# Mutating a minibinder against Immunity protein 10

The target is Immunity protein 10 from Comamonadaceae.

Target sequence: MRTQPNLTTRVLHAQCSASAYDACYEMAFVYCQDPAQRYCFSLTRYPERDEMELMVSDQVLTQVNDLDLSLDGSVLTARLDAGVADQLDGTGQYVIHLEASDEELQQLVLALEKIFEGKQGFKQVL

Starting binder: SEKERLRREAREVFRELGRESDDRAEALDARLAAAGVSAEERRKIVLDFNAPNFLKLHPAIREFNELLDQ

Predicted starting complex, target first:
Amino acid sequence: MRTQPNLTTRVLHAQCSASAYDACYEMAFVYCQDPAQRYCFSLTRYPERDEMELMVSDQVLTQVNDLDLSLDGSVLTARLDAGVADQLDGTGQYVIHLEASDEELQQLVLALEKIFEGKQGFKQVL
Amino acid sequence: SEKERLRREAREVFRELGRESDDRAEALDARLAAAGVSAEERRKIVLDFNAPNFLKLHPAIREFNELLDQ
Repeated sequence: MRTQPNLTTRVLHAQCSASAYDACYEMAFVYCQDPAQRYCFSLTRYPERDEMELMVSDQVLTQVNDLDLSLDGSVLTARLDAGVADQLDGTGQYVIHLEASDEELQQLVLALEKIFEGKQGFKQVL
Repeated sequence: SEKERLRREAREVFRELGRESDDRAEALDARLAAAGVSAEERRKIVLDFNAPNFLKLHPAIREFNELLDQ
């Protein structure tokens, strides 16, 4: 769908923690944190649920069926519909510069593949 | 509305929990820096400390919102 040209963009410089399956919470997750801004961007998905959960700083959370998310090298870009952004903190686009090793990026991709299983929103740019 | 008020109050509690975790993470970073730990290592240690504190909020917030929507 068409994005609004005036949606707020937030640029983060973050490290991520990711797992395709965390035994403690029994879910797939991606957690990106920018400590300088005290801002996090996290996605989770439970195996028995069709919707993913998106939580951002100020600990606001919403459920979405799909999300426009791309990984280009170590830059993760998320674009939110205006309705989703309004349910959170109003940010419409995230550009996340990841400080991550190759191993950490591989874990991130595995986690995102699990979270977006059956969905079309995640793309890895080569 | 009453549901909107309860949502705001719960969000404030969750926000405070996140703020407390970030404060502790900042203090941990400062102690590690004083001990000579490199910036890269500190960020990894602090992330491993901080991430679980926020990830546990996903089911708590979701369950609270689901109860209000009933």

All structures and binding outcomes here are computational estimates, and none has been measured.

## F54W/I61V

What follows from a larger ring and a smaller branched side chain on the binder's second helix?

Prediction: The modelled interface deteriorates sharply. Binder F54 originally rests against target Y31, C40, M55 and Q59, and binder I61 against target Q59 and L61. The variant cannot be placed reliably, so its contacts are unknown.

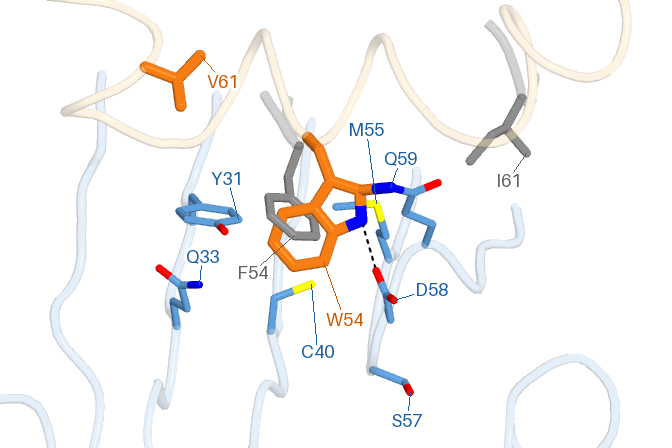
F54W/I61V, with old side chains gray, new ones orange, and target residues including Y31, M55 and Q59 blue. The close-ups each come from a single predicted structure, whose polar contacts are dashed; the text follows the consensus of the predictions, so the two can differ.

## E26N/A51S/I61L

How does the starting binder respond to E26N on helix 1 with A51S/I61L on helix 2?

Prediction: It comes out far behind, with no dependable bound model. The mutations remove the charge that pairs with target R38 and alter side chains touching target Y31, Q59 and L61. Any of these could be responsible.

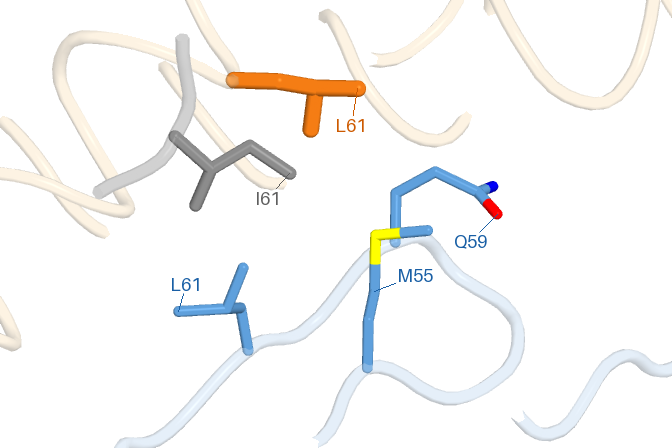
I61L overlaid on the earlier pose, beside target M55, Q59 and L61.

## R15Y/E40Y

What if tyrosine replaces a charged residue on each helix?

Prediction: The pair is computed to be strongly unfavorable, and its placement is uncertain. Binder R15 forms a salt bridge with target D58, whereas binder E40 has no consistent partner, so losing that bridge is a plausible cause.

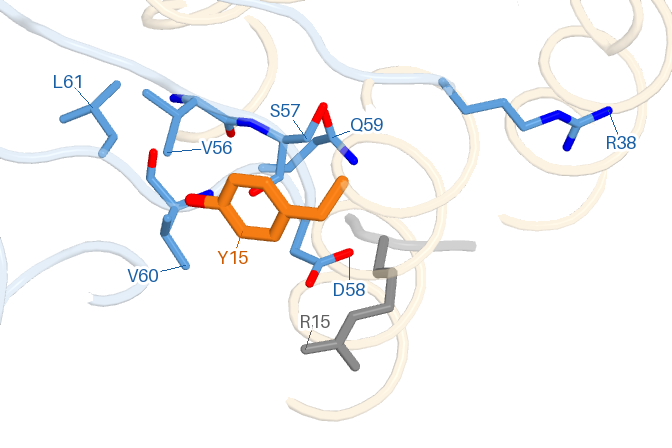
R15Y overlaid on the earlier pose, near target D58, Q59 and V60.

## F54W/L55Y/R62M

Does helix 2 gain or lose from two new aromatics and a methionine?

Prediction: This is a much poorer predicted binder, without a trustworthy pose. In the starting design, binder L55 meets target M27, F29 and Y31, where tyrosine may fit badly. Methionine also cannot reproduce binder R62's salt bridge to target E53.

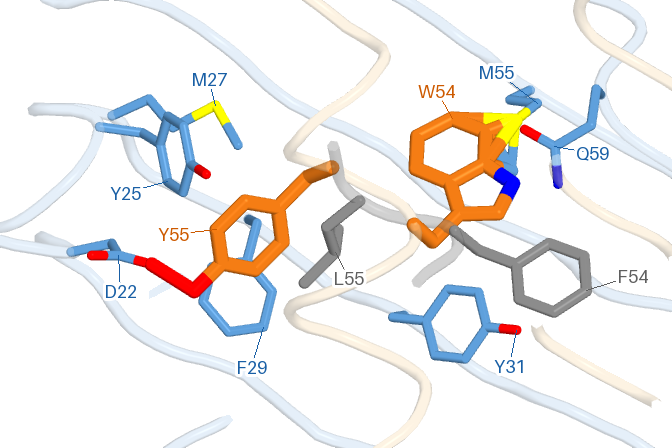
L55Y and F54W among target M27, F29, Y31 and M55.

## D22Q/F54W/P59A

How does the tryptophan fare alongside D22Q on helix 1 and P59A on helix 2?

Prediction: The modelled interface improves, and this becomes the working design. Binder W54 keeps the phenylalanine's neighbors, adds target V56 and hydrogen-bonds to target S42, which binder H58 releases. Binder Q22 bonds to the backbone of target R38 instead of to Q33. Binder A59 reaches target Y25, and removing proline may steady the helix. No single mutation can be credited.

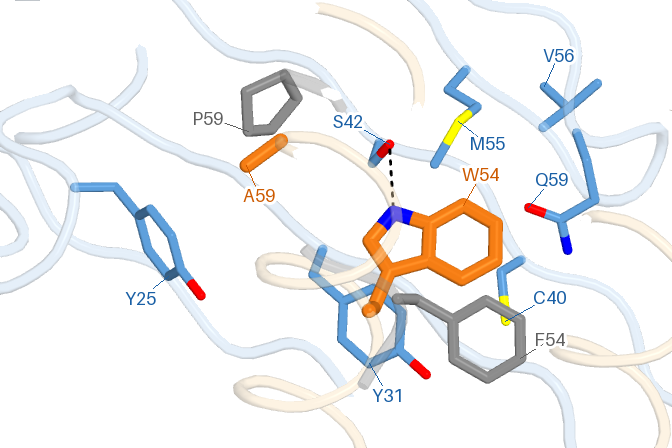
F54W and P59A with target Y25, Y31, S42 and V56.

## L47F

What does an aromatic ring do at binder position 47, earlier in helix 2?

Prediction: It is computed to be highly deleterious. Phenylalanine keeps leucine's contacts with target strand residues Q15, C16, S17 and Y31 and adds Q33. However, binder R43 and N50 lose their packing against target Q15 and Y31, respectively, suggesting that the ring disturbs its neighbors in this setting.

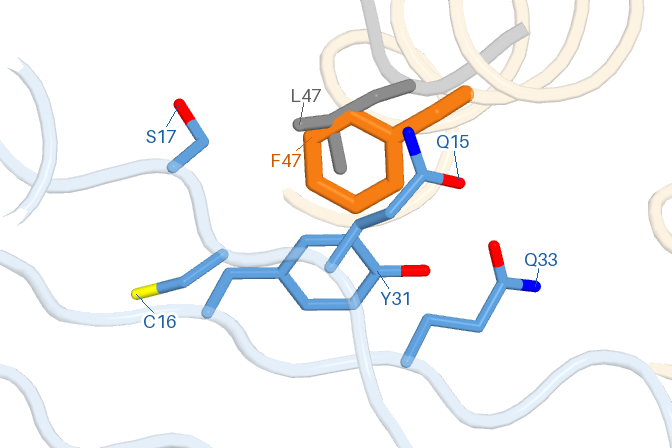
L47F against target Q15, C16, S17, Y31 and Q33.

## F14I

What happens when isoleucine replaces this helix 1 phenylalanine?

Prediction: The variant falls far behind, and no reliable complex emerges. Binder F14 only grazes target Q59, so its target contacts do not explain the loss. The ring may instead support the binder's own fold.

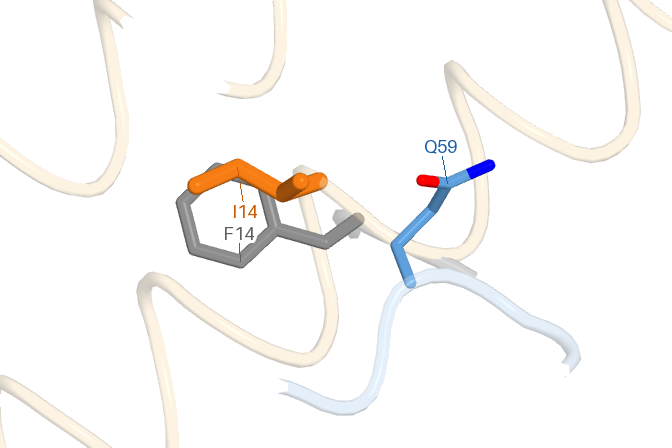
F14I beside target Q59.

## L47I/N50I/K56Q

How do two isoleucines and a glutamine affect helix 2?

Prediction: They are expected to be neutral, and are not kept. Binder I47 loses target S17, while binder I50 still touches target Y31 and Q33 without asparagine's hydrogen bond. Binder position 56 only brushes target Y25 either way.

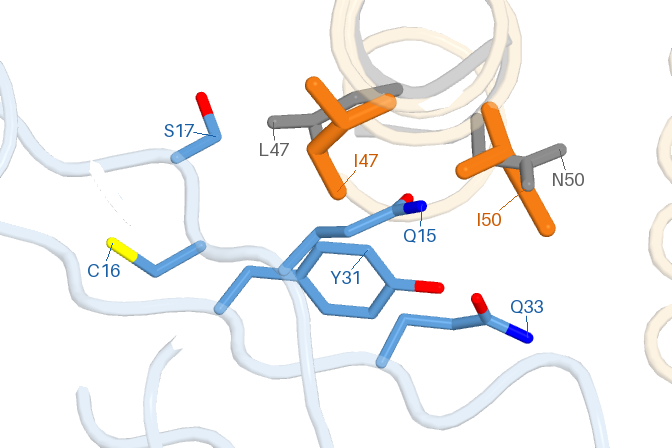
L47I and N50I near target Q15, S17, Y31 and Q33.

## R43I/L55Y/K56H

What comes of replacing two basic residues and a leucine on helix 2?

Prediction: The set is strongly unfavorable in the model, which finds no convincing pose. Isoleucine cannot keep binder R43's salt bridge to target E104. L55Y, at a position now facing target Y25 and F29, again accompanies a large loss, though it is not tested alone.

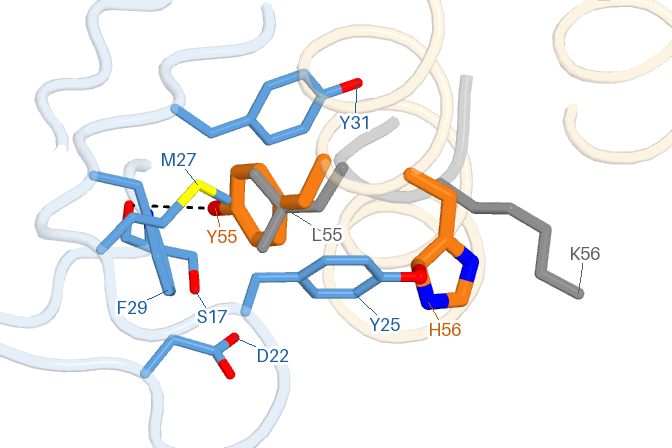
L55Y and K56H near target Y25, M27 and F29.

## A10G/Q22L/N50Y

Where does A10G/Q22L on helix 1, with N50Y on helix 2, leave the design?

Prediction: It lands far behind, with its binding position unresolved. The side chains that hydrogen-bond to target R38 and Q33 are both replaced. Binder A10 has no regular target contact, but glycine there could loosen the helix.

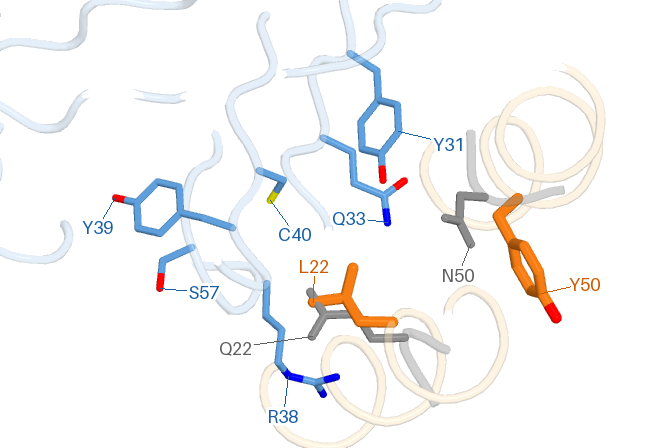
Q22L and N50Y with target Y31, Q33 and R38.

## N50R

How does a long, charged side chain compare with the binder's asparagine?

Prediction: The variant is a poorer predicted binder. Arginine still lies against target Y31 and Q33 but drops the hydrogen bond to Q33. Farther along, binder I61 and R62 lose contact with target M55 and L61, respectively, so the added bulk may shift the helix.

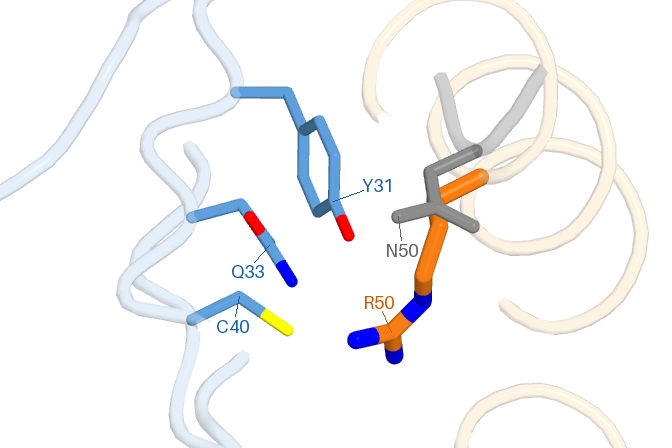
N50R beside target Y31, Q33 and C40.

## H58R

And what does arginine do at binder position 58, later in helix 2?

Prediction: H58R is computed to be beneficial and joins the working design. Arginine preserves histidine's packing against target M27, T44, M55 and L61. It trades hydrogen bonds to target T44 and E53 for one to Y46 and a salt bridge with E53. That charge pairing probably outweighs the lost bridge between binder E66 and target R49.

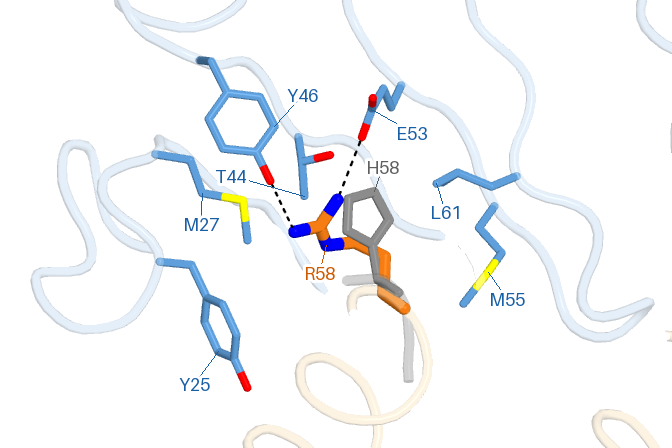
H58R among target M27, T44, Y46 and E53.

## L47F/A51V

What if phenylalanine arrives together with a valine one helical turn away?

Prediction: The pair comes out ahead and is carried forward. Binder F47 touches the same residues as in its earlier variant, while binder V51 adds target S17 to alanine's contact with Y31. Valine may help seat the ring, but H58R is also now present, so the reversal cannot be assigned to A51V alone.

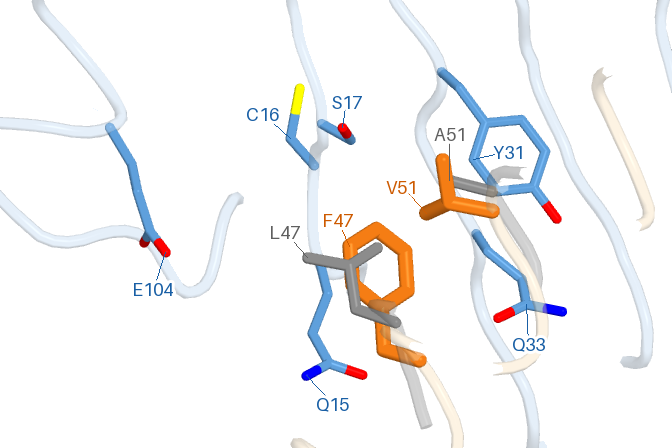
L47F/A51V against target Q15, S17, Y31 and Q33.

## F47Y/N50D/L55R

What is the effect of making this face of helix 2 more polar?

Prediction: The modelled interface deteriorates greatly despite new polar contacts. Binder Y47 gains hydrogen bonding to the target's backbone, binder D50 bonds to target Y31 instead of Q33, and binder R55 pairs with target D22. These may not repay the cost of stripping water from polar groups.

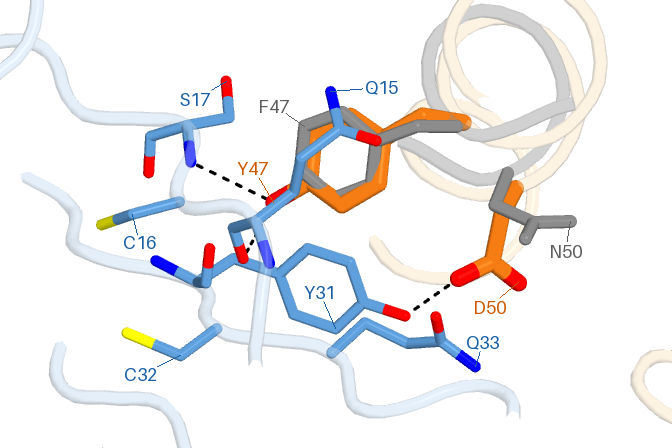
F47Y and N50D with target Q15, S17, Y31 and Q33.

## N50Y

How does tyrosine perform at binder position 50 on its own?

Prediction: It is computed to be unfavorable. The hydrogen bond to target Q33 survives, but binder R11, R15 and R58 lose packing against target V60, Q59 and M27, respectively. As with arginine, size seems a likelier problem than hydrogen bonding.

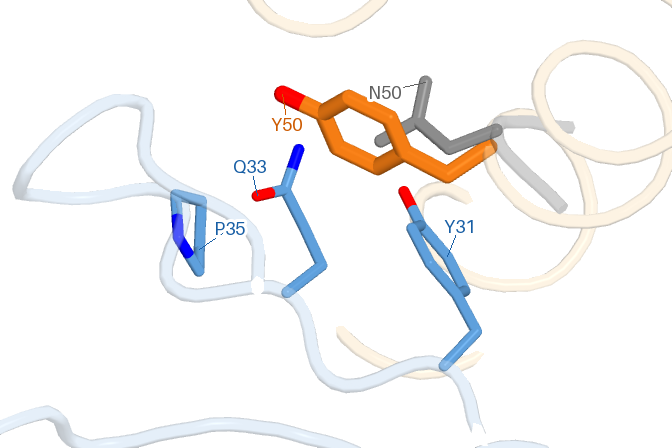
N50Y beside target Y31, Q33 and P35.

## I61V

What does trimming one methyl group late in helix 2 do?

Prediction: Modelled binding is about unchanged, and isoleucine stays. Packing against target M55 and Q59 gives way to glancing contact with Q59 and L61. A new salt bridge from binder R11 to target D58 may compensate.

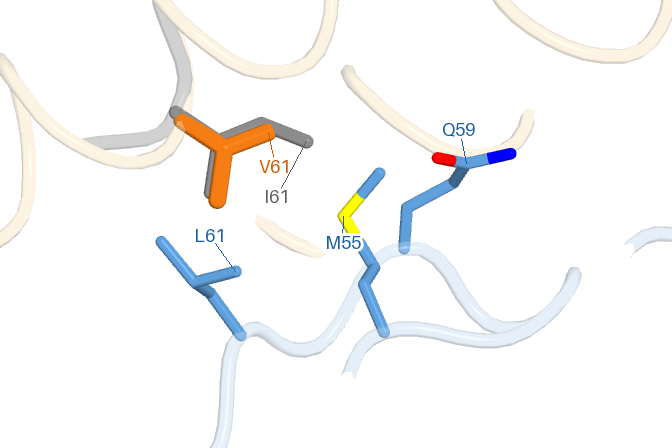
I61V near target M55, Q59 and L61.

## R43N

How does a short amide compare with arginine early in helix 2?

Prediction: The variant comes out behind. Both residues make a backbone hydrogen bond with target Q15, so local contacts do not explain the drop. Elsewhere contacts are both gained and lost, with binder D23 giving up its salt bridge to target R38.

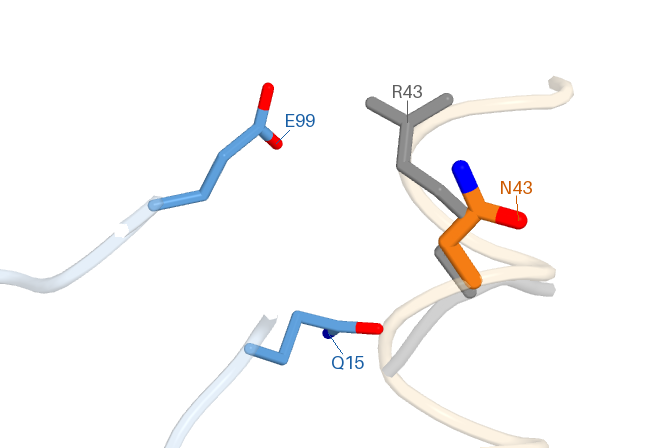
R43N with target Q15 and E99.

## Q22L

What happens when leucine alone replaces this helix 1 glutamine?

Prediction: The mutation is expected to be neutral and is not adopted. Leucine still leans on target R38 without glutamine's hydrogen bonds, and binder N50 parts from target Q33. Those bonds therefore appear dispensable here.

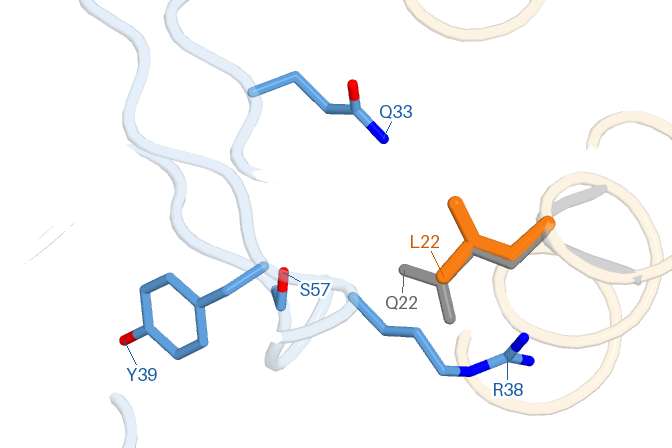
Q22L near target Q33, R38 and Y39.

## The final design and what the target favors

The best design carries D22Q/L47F/A51V/F54W/H58R/P59A. It is a far better predicted binder than the start, with a confidently modelled interface.

Final binder: SEKERLRREAREVFRELGRESQDRAEALDARLAAAGVSAEERRKIVFDFNVPNWLKLRAAIREFNELLDQ

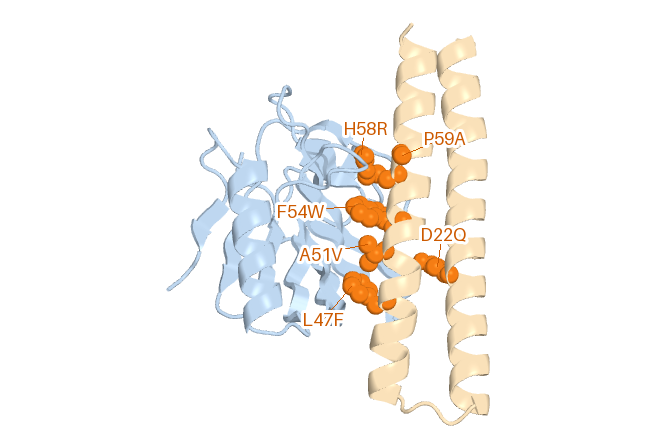
The final complex, with the target pale blue, the binder pale orange and mutated side chains as orange spheres.

The predictions favor a hydrophobic face on helix 2 laid across the target's strands. Binder F47 and V51 together cover the area around target S17 and Y31, binder W54 meets target F29, Y31, S42 and T44, and binder L55 and A59 reach the loop at target Y25. Context matters, since both F47 and W54 also appear in much poorer variants.

Around this face, the predictions favor complementary charges: binder R58 and R62 at target E53, and binder D23 and E26 at target R38. They also favor keeping binder F14 and R43, and probably R15. Binder position 22 accepts glutamine or leucine, and position 61 isoleucine or valine.

They disfavor bulky arginine or tyrosine at binder position 50. On the evidence of combined mutations only, they also disfavor tyrosine or arginine at position 55, and adding polar groups across the hydrophobic face even when new hydrogen bonds form.